A protein tyrosine phosphatase offers a binder an awkward chemical mixture. Its surface here is mostly loops, where exposed backbone and small polar side chains lie beside hydrophobic groups and charges of both signs. A helix laid across it must cover nonpolar surface while leaving polar groups with partners or access to water. Our target is one such enzyme, from Gemmatimonadota, and our binder is a helical miniprotein of 64 residues.

Target sequence: MSEGRRETPDLARVRNLLFVCTGNTCRSPMAEVLARAALAARLPDVAVESAGTFAAPGVPAAEDARAVTARHGLDLEDHRSRPLTPDMAARADLVLCMSESHRRSASELGAGGRAVLLSHYLPEGDPLRDRSIVDPVGGGPEAYRDAFEVLERAVDDLAARLIQARAGRPGRRDED

Starting binder: SKEEKLEYFLDEYRENSKSLRQRLKYFEKERKENGDEKKLVKLLEEIIDANIKFIEKMIKILLQ

The structures and outcomes that follow are computed predictions, plausible but untested by experiment.

At the start, the binder makes nearly all its contacts through its first helix, from Tyr8 near the target's Arg104 to Phe27 on the target's Val59. Its second helix contributes Ala50, against the target's Phe54. Each mutant is built on the baseline, the best design so far, and compared with it. Mutations always refer to the binder.

The first mutant combines R23D and F27M, and it ranks worse. In the baseline, the binder's Arg23 hydrogen-bonds to the backbone of the target's Phe54 and lies against its Ala55 and Ala56, while Phe27 covers its Val59. Aspartate is short and cannot donate that bond, and methionine is more flexible than a ring. Either could matter, but the mutant has no reliable pose in which to check.

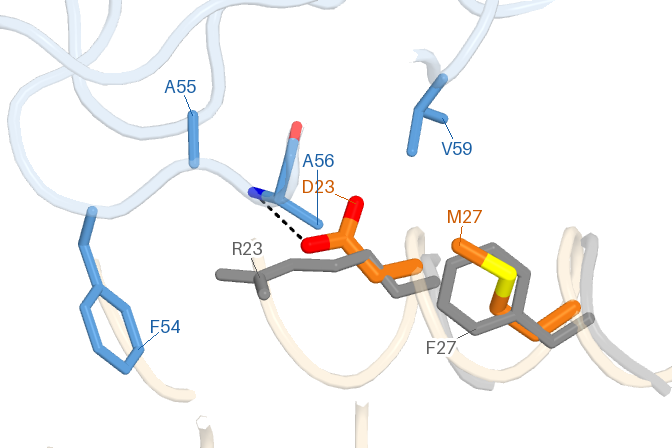
R23D and F27M beside the target's Phe54, Ala55, Ala56 and Val59, with old side chains gray, new ones orange and target residues blue. Dashes in these pictures mark polar contacts in a single prediction; a bond that most other predictions lack is treated as absent in the text.

With N16Q, K18Y and Y26K together, predicted affinity is much lower. The original side chains all touch hydrophobic parts of the target: Asn16 meets Phe54, Lys18 meets Val137, and Tyr26 meets Val59 and Pro60. Replacing that tyrosine with a charged chain may be costly, although the placement of the mutant is uncertain and the effects cannot be separated.

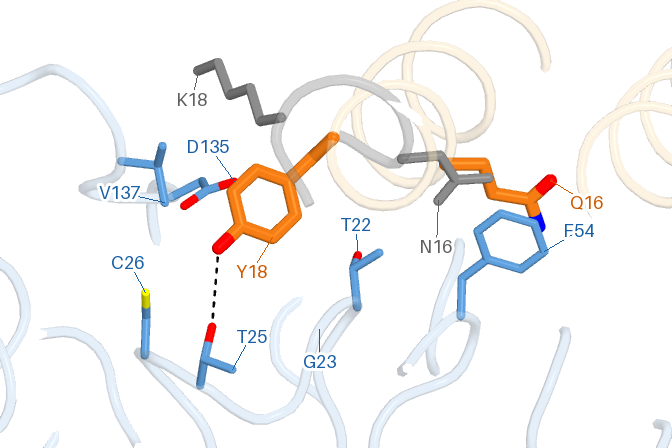
K18Y and N16Q near the target's Thr22, Phe54, Asp135 and Val137.

The pair E15Q and N16S is strongly disfavored by the calculation, which settles on no clear complex. The binder's Glu15 hydrogen-bonds to the target's Thr22 and forms a salt bridge with its Arg27, despite lying near the like charge of its Asp135. Glutamine keeps the shape but removes the charge, so the lost salt bridge is a reasonable suspect. Serine also offers the target's Phe54 less surface than asparagine does.

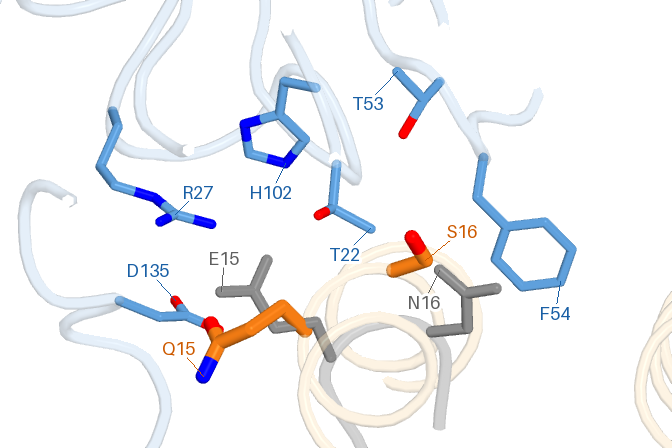
E15Q and N16S, laid onto the baseline pose, with the target's Thr22, Arg27, Phe54 and Asp135.

K18E with Y26R is predicted to weaken binding greatly. The first mutation reverses a charge beside the target's Val137, not far from its acidic Asp135. The second puts a cation where a ring covered the target's Val59 and Pro60. Repulsion and poorer packing are both plausible, though no dependable pose confirms either.

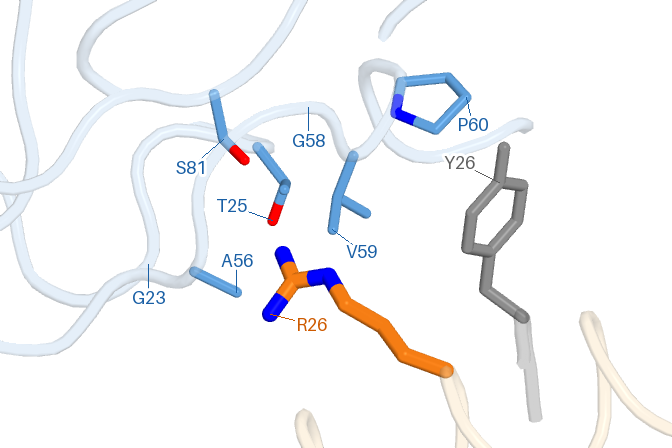
Y26R, laid onto the baseline pose, near the target's Gly58, Val59 and Pro60.

N16H, made alone, ranks far worse and leaves the binder's position unresolved. Asn16 rests on the target's Phe54, and histidine would seem a reasonable partner for an aromatic ring. The contacts do not explain this result.

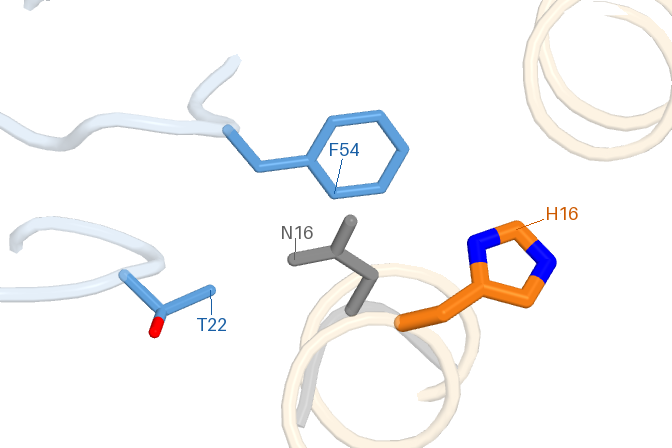
N16H, laid onto the baseline pose, beside the target's Thr22 and Phe54.

The single mutation Q22F is predicted to strengthen binding. The binder's Gln22 hydrogen-bonds to the target's Thr25 and touches its Val137. Phenylalanine gives up both interactions and packs against the target's Thr25, Val59 and Ala62 instead. An exposed hydrogen bond often gains little over one made with water, so covering these methyl groups is probably the better bargain. Q22F enters the baseline.

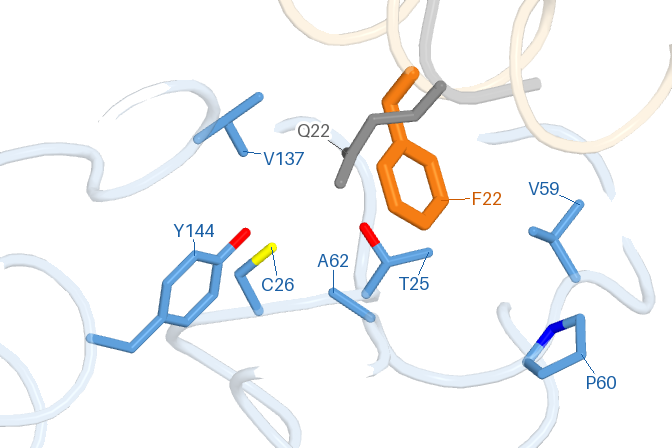
Q22F among the target's Thr25, Val59, Pro60, Ala62 and Val137.

Adding Y8F and E46H gives lower predicted affinity, with no trustworthy pose. In the new baseline, Tyr8 lies against the target's Glu100 and Arg104, and Glu46, on the second helix, touches the target's Phe54. Removing a hydroxyl between charged neighbors may be unfavorable, but the histidine could equally be responsible.

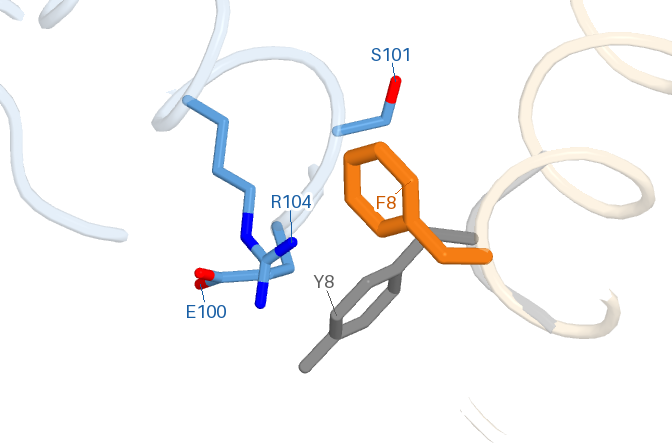
Y8F beside the target's Glu100, Ser101 and Arg104.

A mutant carrying K18I, F22L and E46S ranks worse. Leucine is hydrophobic, but it may not span the target's Thr25, Val59 and Ala62 as the ring does. Meanwhile, shorter side chains replace Lys18 at the target's Val137 and Glu46 at its Phe54. Lost reach is a possible common cause, though the docking is too uncertain to show it.

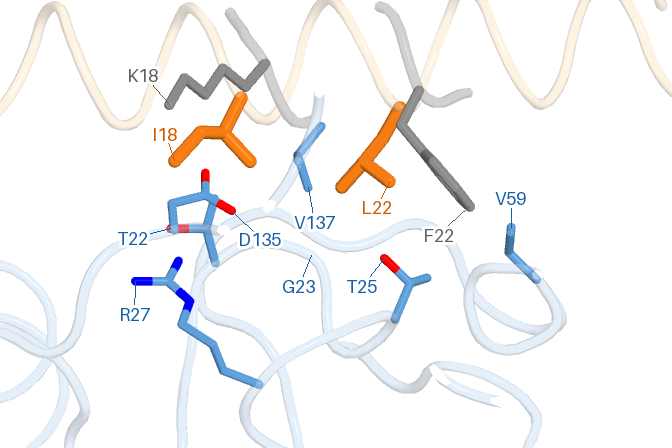
F22L and K18I, laid onto the baseline pose, near the target's Thr25, Val59, Asp135 and Val137.

The combination of E12R and F22M is disfavored, and the binder adopts a different pose. Glu12 only grazes the target's Ser101, whereas Arg12 forms a salt bridge with its Asp64 and touches its Pro141. Met22 keeps contact with the target's Val59 and reaches Pro60, but leaves Thr25 and Ala62. A new salt bridge does not guarantee a better interface when the rest of the helix moves.

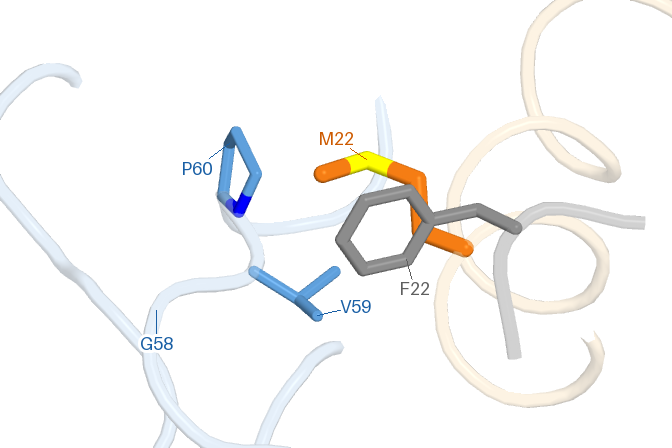
F22M, with the old binder laid onto the new pose, near the target's Gly58, Val59 and Pro60.

On its own, S19I is predicted to be very damaging, and no convincing complex emerges. The binder's Ser19 hydrogen-bonds to the backbone of the target's Phe54. Isoleucine is both larger and wholly nonpolar, so it may crowd a close approach to the loop while putting hydrocarbon against polar backbone.

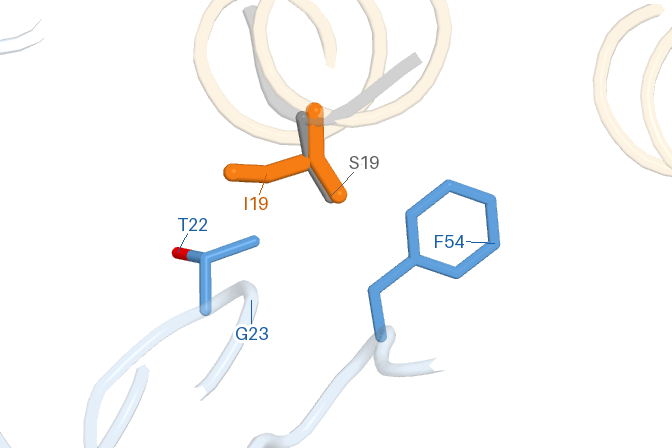
S19I beside the target's Thr22, Gly23 and Phe54.

Predicted affinity is also much lower for N16G with Y26L. Glycine removes the side chain that meets the target's Phe54 and tends to destabilize helices. Leucine keeps position 26 hydrophobic, but lacks the flat face that tyrosine presents to the target's Val59 and Pro60. Without a firm pose, both explanations remain conjecture.

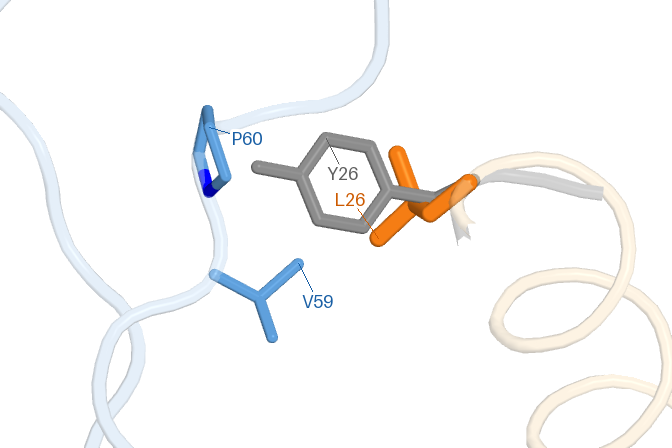
Y26L next to the target's Val59 and Pro60.

The mutant with D11A, E15R and E46V ranks far worse and cannot be placed with confidence. Asp11 has no persistent target contact to lose, and Glu46 touches the target's Phe54. The most suspicious change is at position 15, where a positive charge replaces the salt-bridge partner of the target's Arg27. Any attraction to the target's nearby Asp135 appears insufficient to rescue this combination.

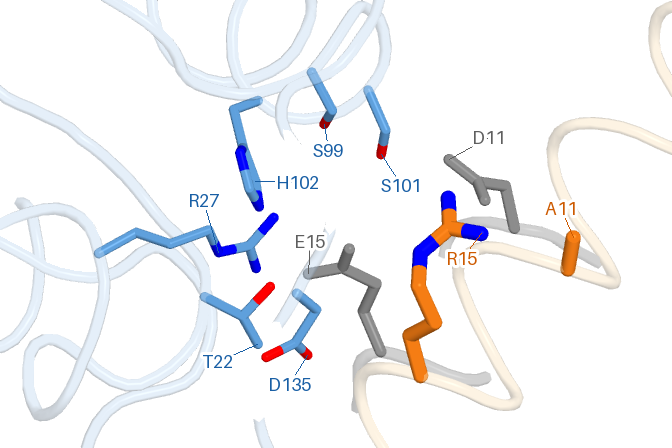
E15R and D11A near the target's Thr22, Arg27, Ser101, His102 and Asp135.

E15H and L20V together are heavily disfavored. Histidine can form hydrogen bonds, but cannot supply a negative charge to the target's Arg27. Valine shortens a side chain that rests on the target's Phe54, and it suits a helix less well than leucine. The pose is again undetermined.

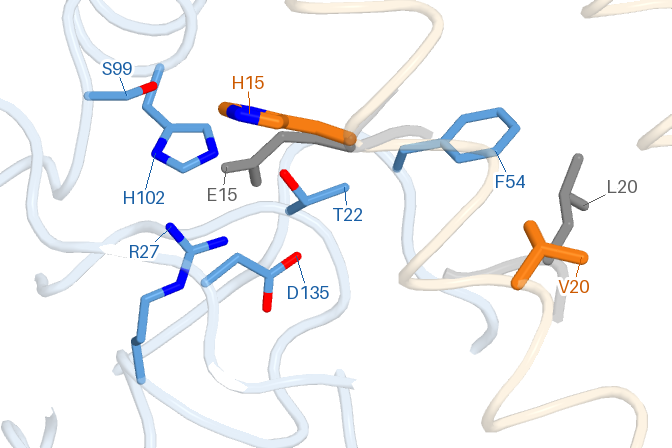
E15H and L20V, laid onto the baseline pose, with the target's Thr22, Arg27, Phe54 and Asp135.

Combining Y8I, E15Y and R23G is predicted to weaken binding sharply, leaving no well-defined arrangement. These mutations remove the ring beside the target's Glu100 and Arg104, the carboxylate at its Thr22 and Arg27, and the long side chain along its Phe54 and Ala56. With losses spread along the helix, none can be singled out.

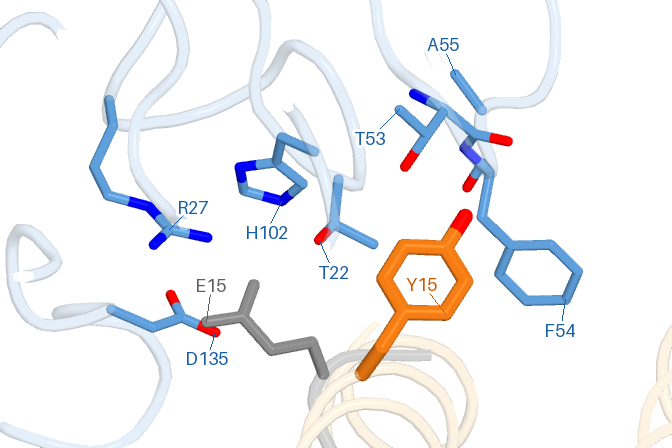
E15Y, laid onto the baseline pose, near the target's Thr22, Arg27, His102 and Asp135.

E15I with N16G ranks far worse, also without a credible pose. Isoleucine can neither hydrogen-bond to the target's Thr22 nor pair with its Arg27, and glycine gives up the side-chain contact with its Phe54. Neutral, basic, aromatic and aliphatic replacements for Glu15 have now all accompanied large predicted losses. That suggests the carboxylate matters, although it is never changed alone.

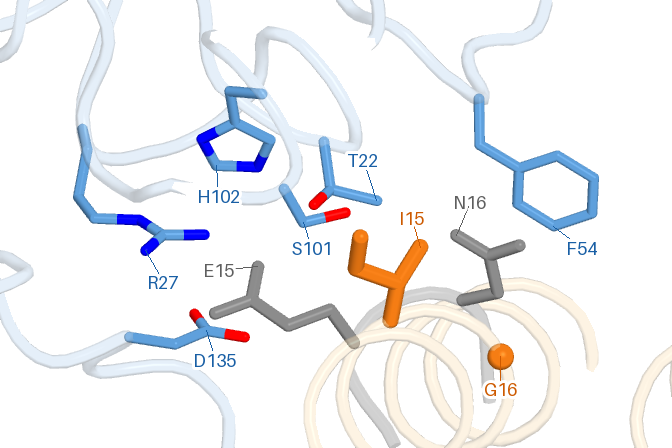
E15I and N16G, laid onto the baseline pose, with the target's Thr22, Arg27 and Phe54.

For R23F with A50L, predicted affinity is higher. Arg23 gives up its hydrogen bond to the target's backbone, and Phe23 spreads over the target's Gly23, Thr25, Ala55, Ala56 and Val59. Ala50 has no steady contact in this baseline, but Leu50 reaches the target's Phe54, while the binder's Leu20 loses touch with that ring.

Broader nonpolar packing probably explains the gain, though the two mutations must share the credit. Position 23 seems to need coverage more than a hydrogen bond, which would also fit the results with aspartate and glycine. Both mutations are carried forward.

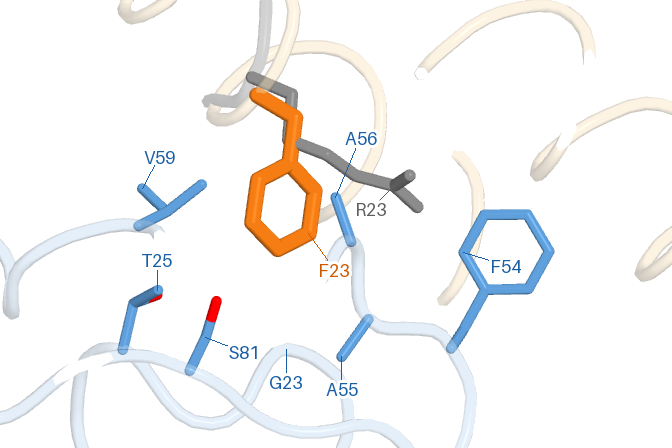
R23F among the target's Gly23, Thr25, Ala55, Ala56 and Val59.

The calculation favors D11N with N51L. Position 11 makes no lasting target contact before or after, and Leu51 loses the faint contact that Asn51 has with the target's Phe54. The gains appear elsewhere: Leu50 now also touches the target's Ala56, and the binder's own Phe54 meets the target's Phe54. The effect is presumably indirect, perhaps a better seating of the second helix. Both mutations join the baseline.

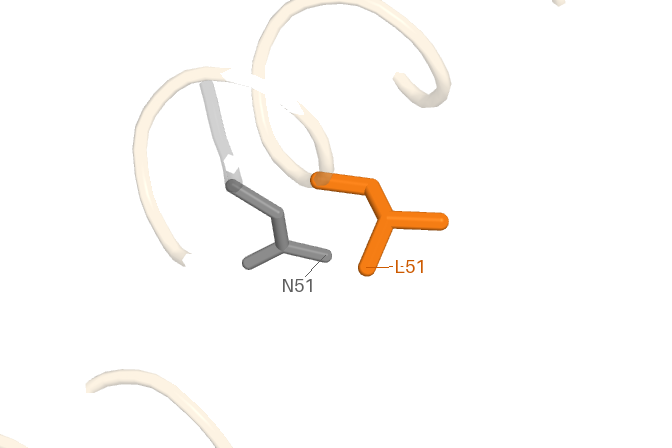
N51L, with the old binder laid onto the new pose and no target residue close enough to be drawn.

N16H, K18R and S19T together are predicted to be advantageous, and are kept. Lys18 only brushes the target's Asp135 and Val137, whereas Arg18 forms a salt bridge with the first and packs on the second. Thr19 trades serine's backbone hydrogen bond for packing against the target's Thr22 and Phe54. His16 stays on that Phe54, and the binder's Tyr8 leaves the target's Arg104.

The salt bridge is an attractive explanation, but no mutant isolates it. Threonine's acceptance suggests that isoleucine's problem was bulk or lack of polarity, more than the lost bond itself. Notice also that N16H, strongly disfavored alone in the starting design, is tolerated here: a mutation's effect can depend on its surroundings.

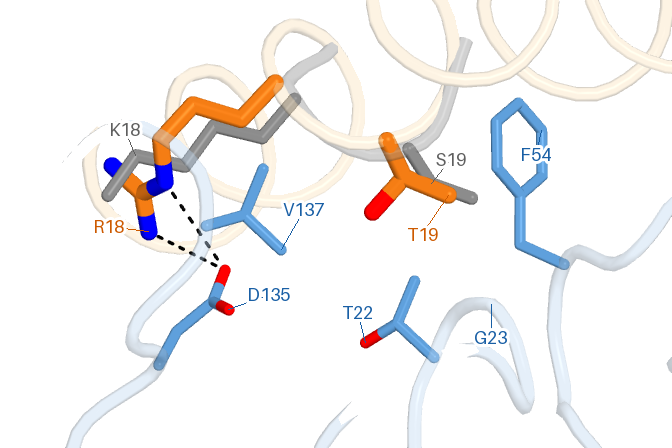
S19T and K18R with the target's Thr22, Gly23, Phe54, Asp135 and Val137.

This mutant is the best design overall. It carries D11N, N16H, K18R, S19T, Q22F, R23F, A50L and N51L, ranks far better than the start, and has a confidently predicted interface.

Final binder: SKEEKLEYFLNEYREHSRTLRFFLKYFEKERKENGDEKKLVKLLEEIIDLLIKFIEKMIKILLQ

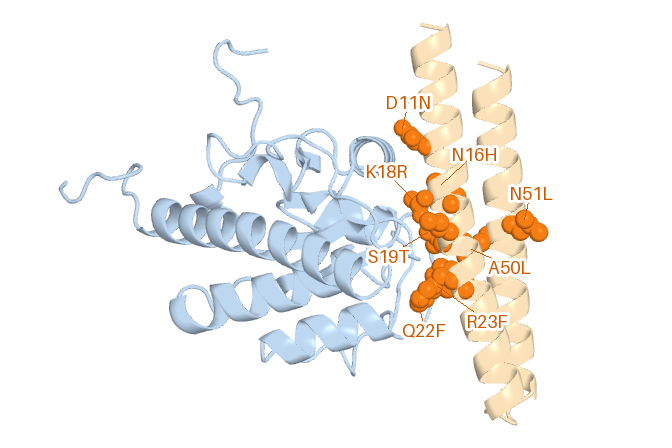
The final complex, with the target pale blue, the binder pale orange and side chains that differ from the start as orange spheres.

The predictions favor a binder that pairs charges in one region of this site and lays rings across the next. Position 15 appears to need a carboxylate for the target's Arg27 and Thr22, and arginine at 18 suits the target's Asp135 and Val137. Aromatic side chains at 22, 23 and 26 cover the target's Thr25 and its loop from Ala55 to Ala62. Phenylalanine at 22 has the most direct support, having been introduced alone.

The target's Phe54 is best surrounded, here by the binder's His16, Thr19, Leu50 and Phe54, with position 19 kept small and hydroxyl-bearing. At the edges of the final model, the binder's Glu12 hydrogen-bonds to the target's Ser101, Lys29 pairs with its Glu63, and Glu46 touches its Pro57, though their individual worth is untested.

The calculations argue against a large aliphatic side chain at 19. More tentatively, since these changes come in combinations, they argue against removing the charge at 15, placing an acid at 18, using glycine at 16 or 23, and replacing the rings at 22, 23 and 26 with charged or nonaromatic side chains.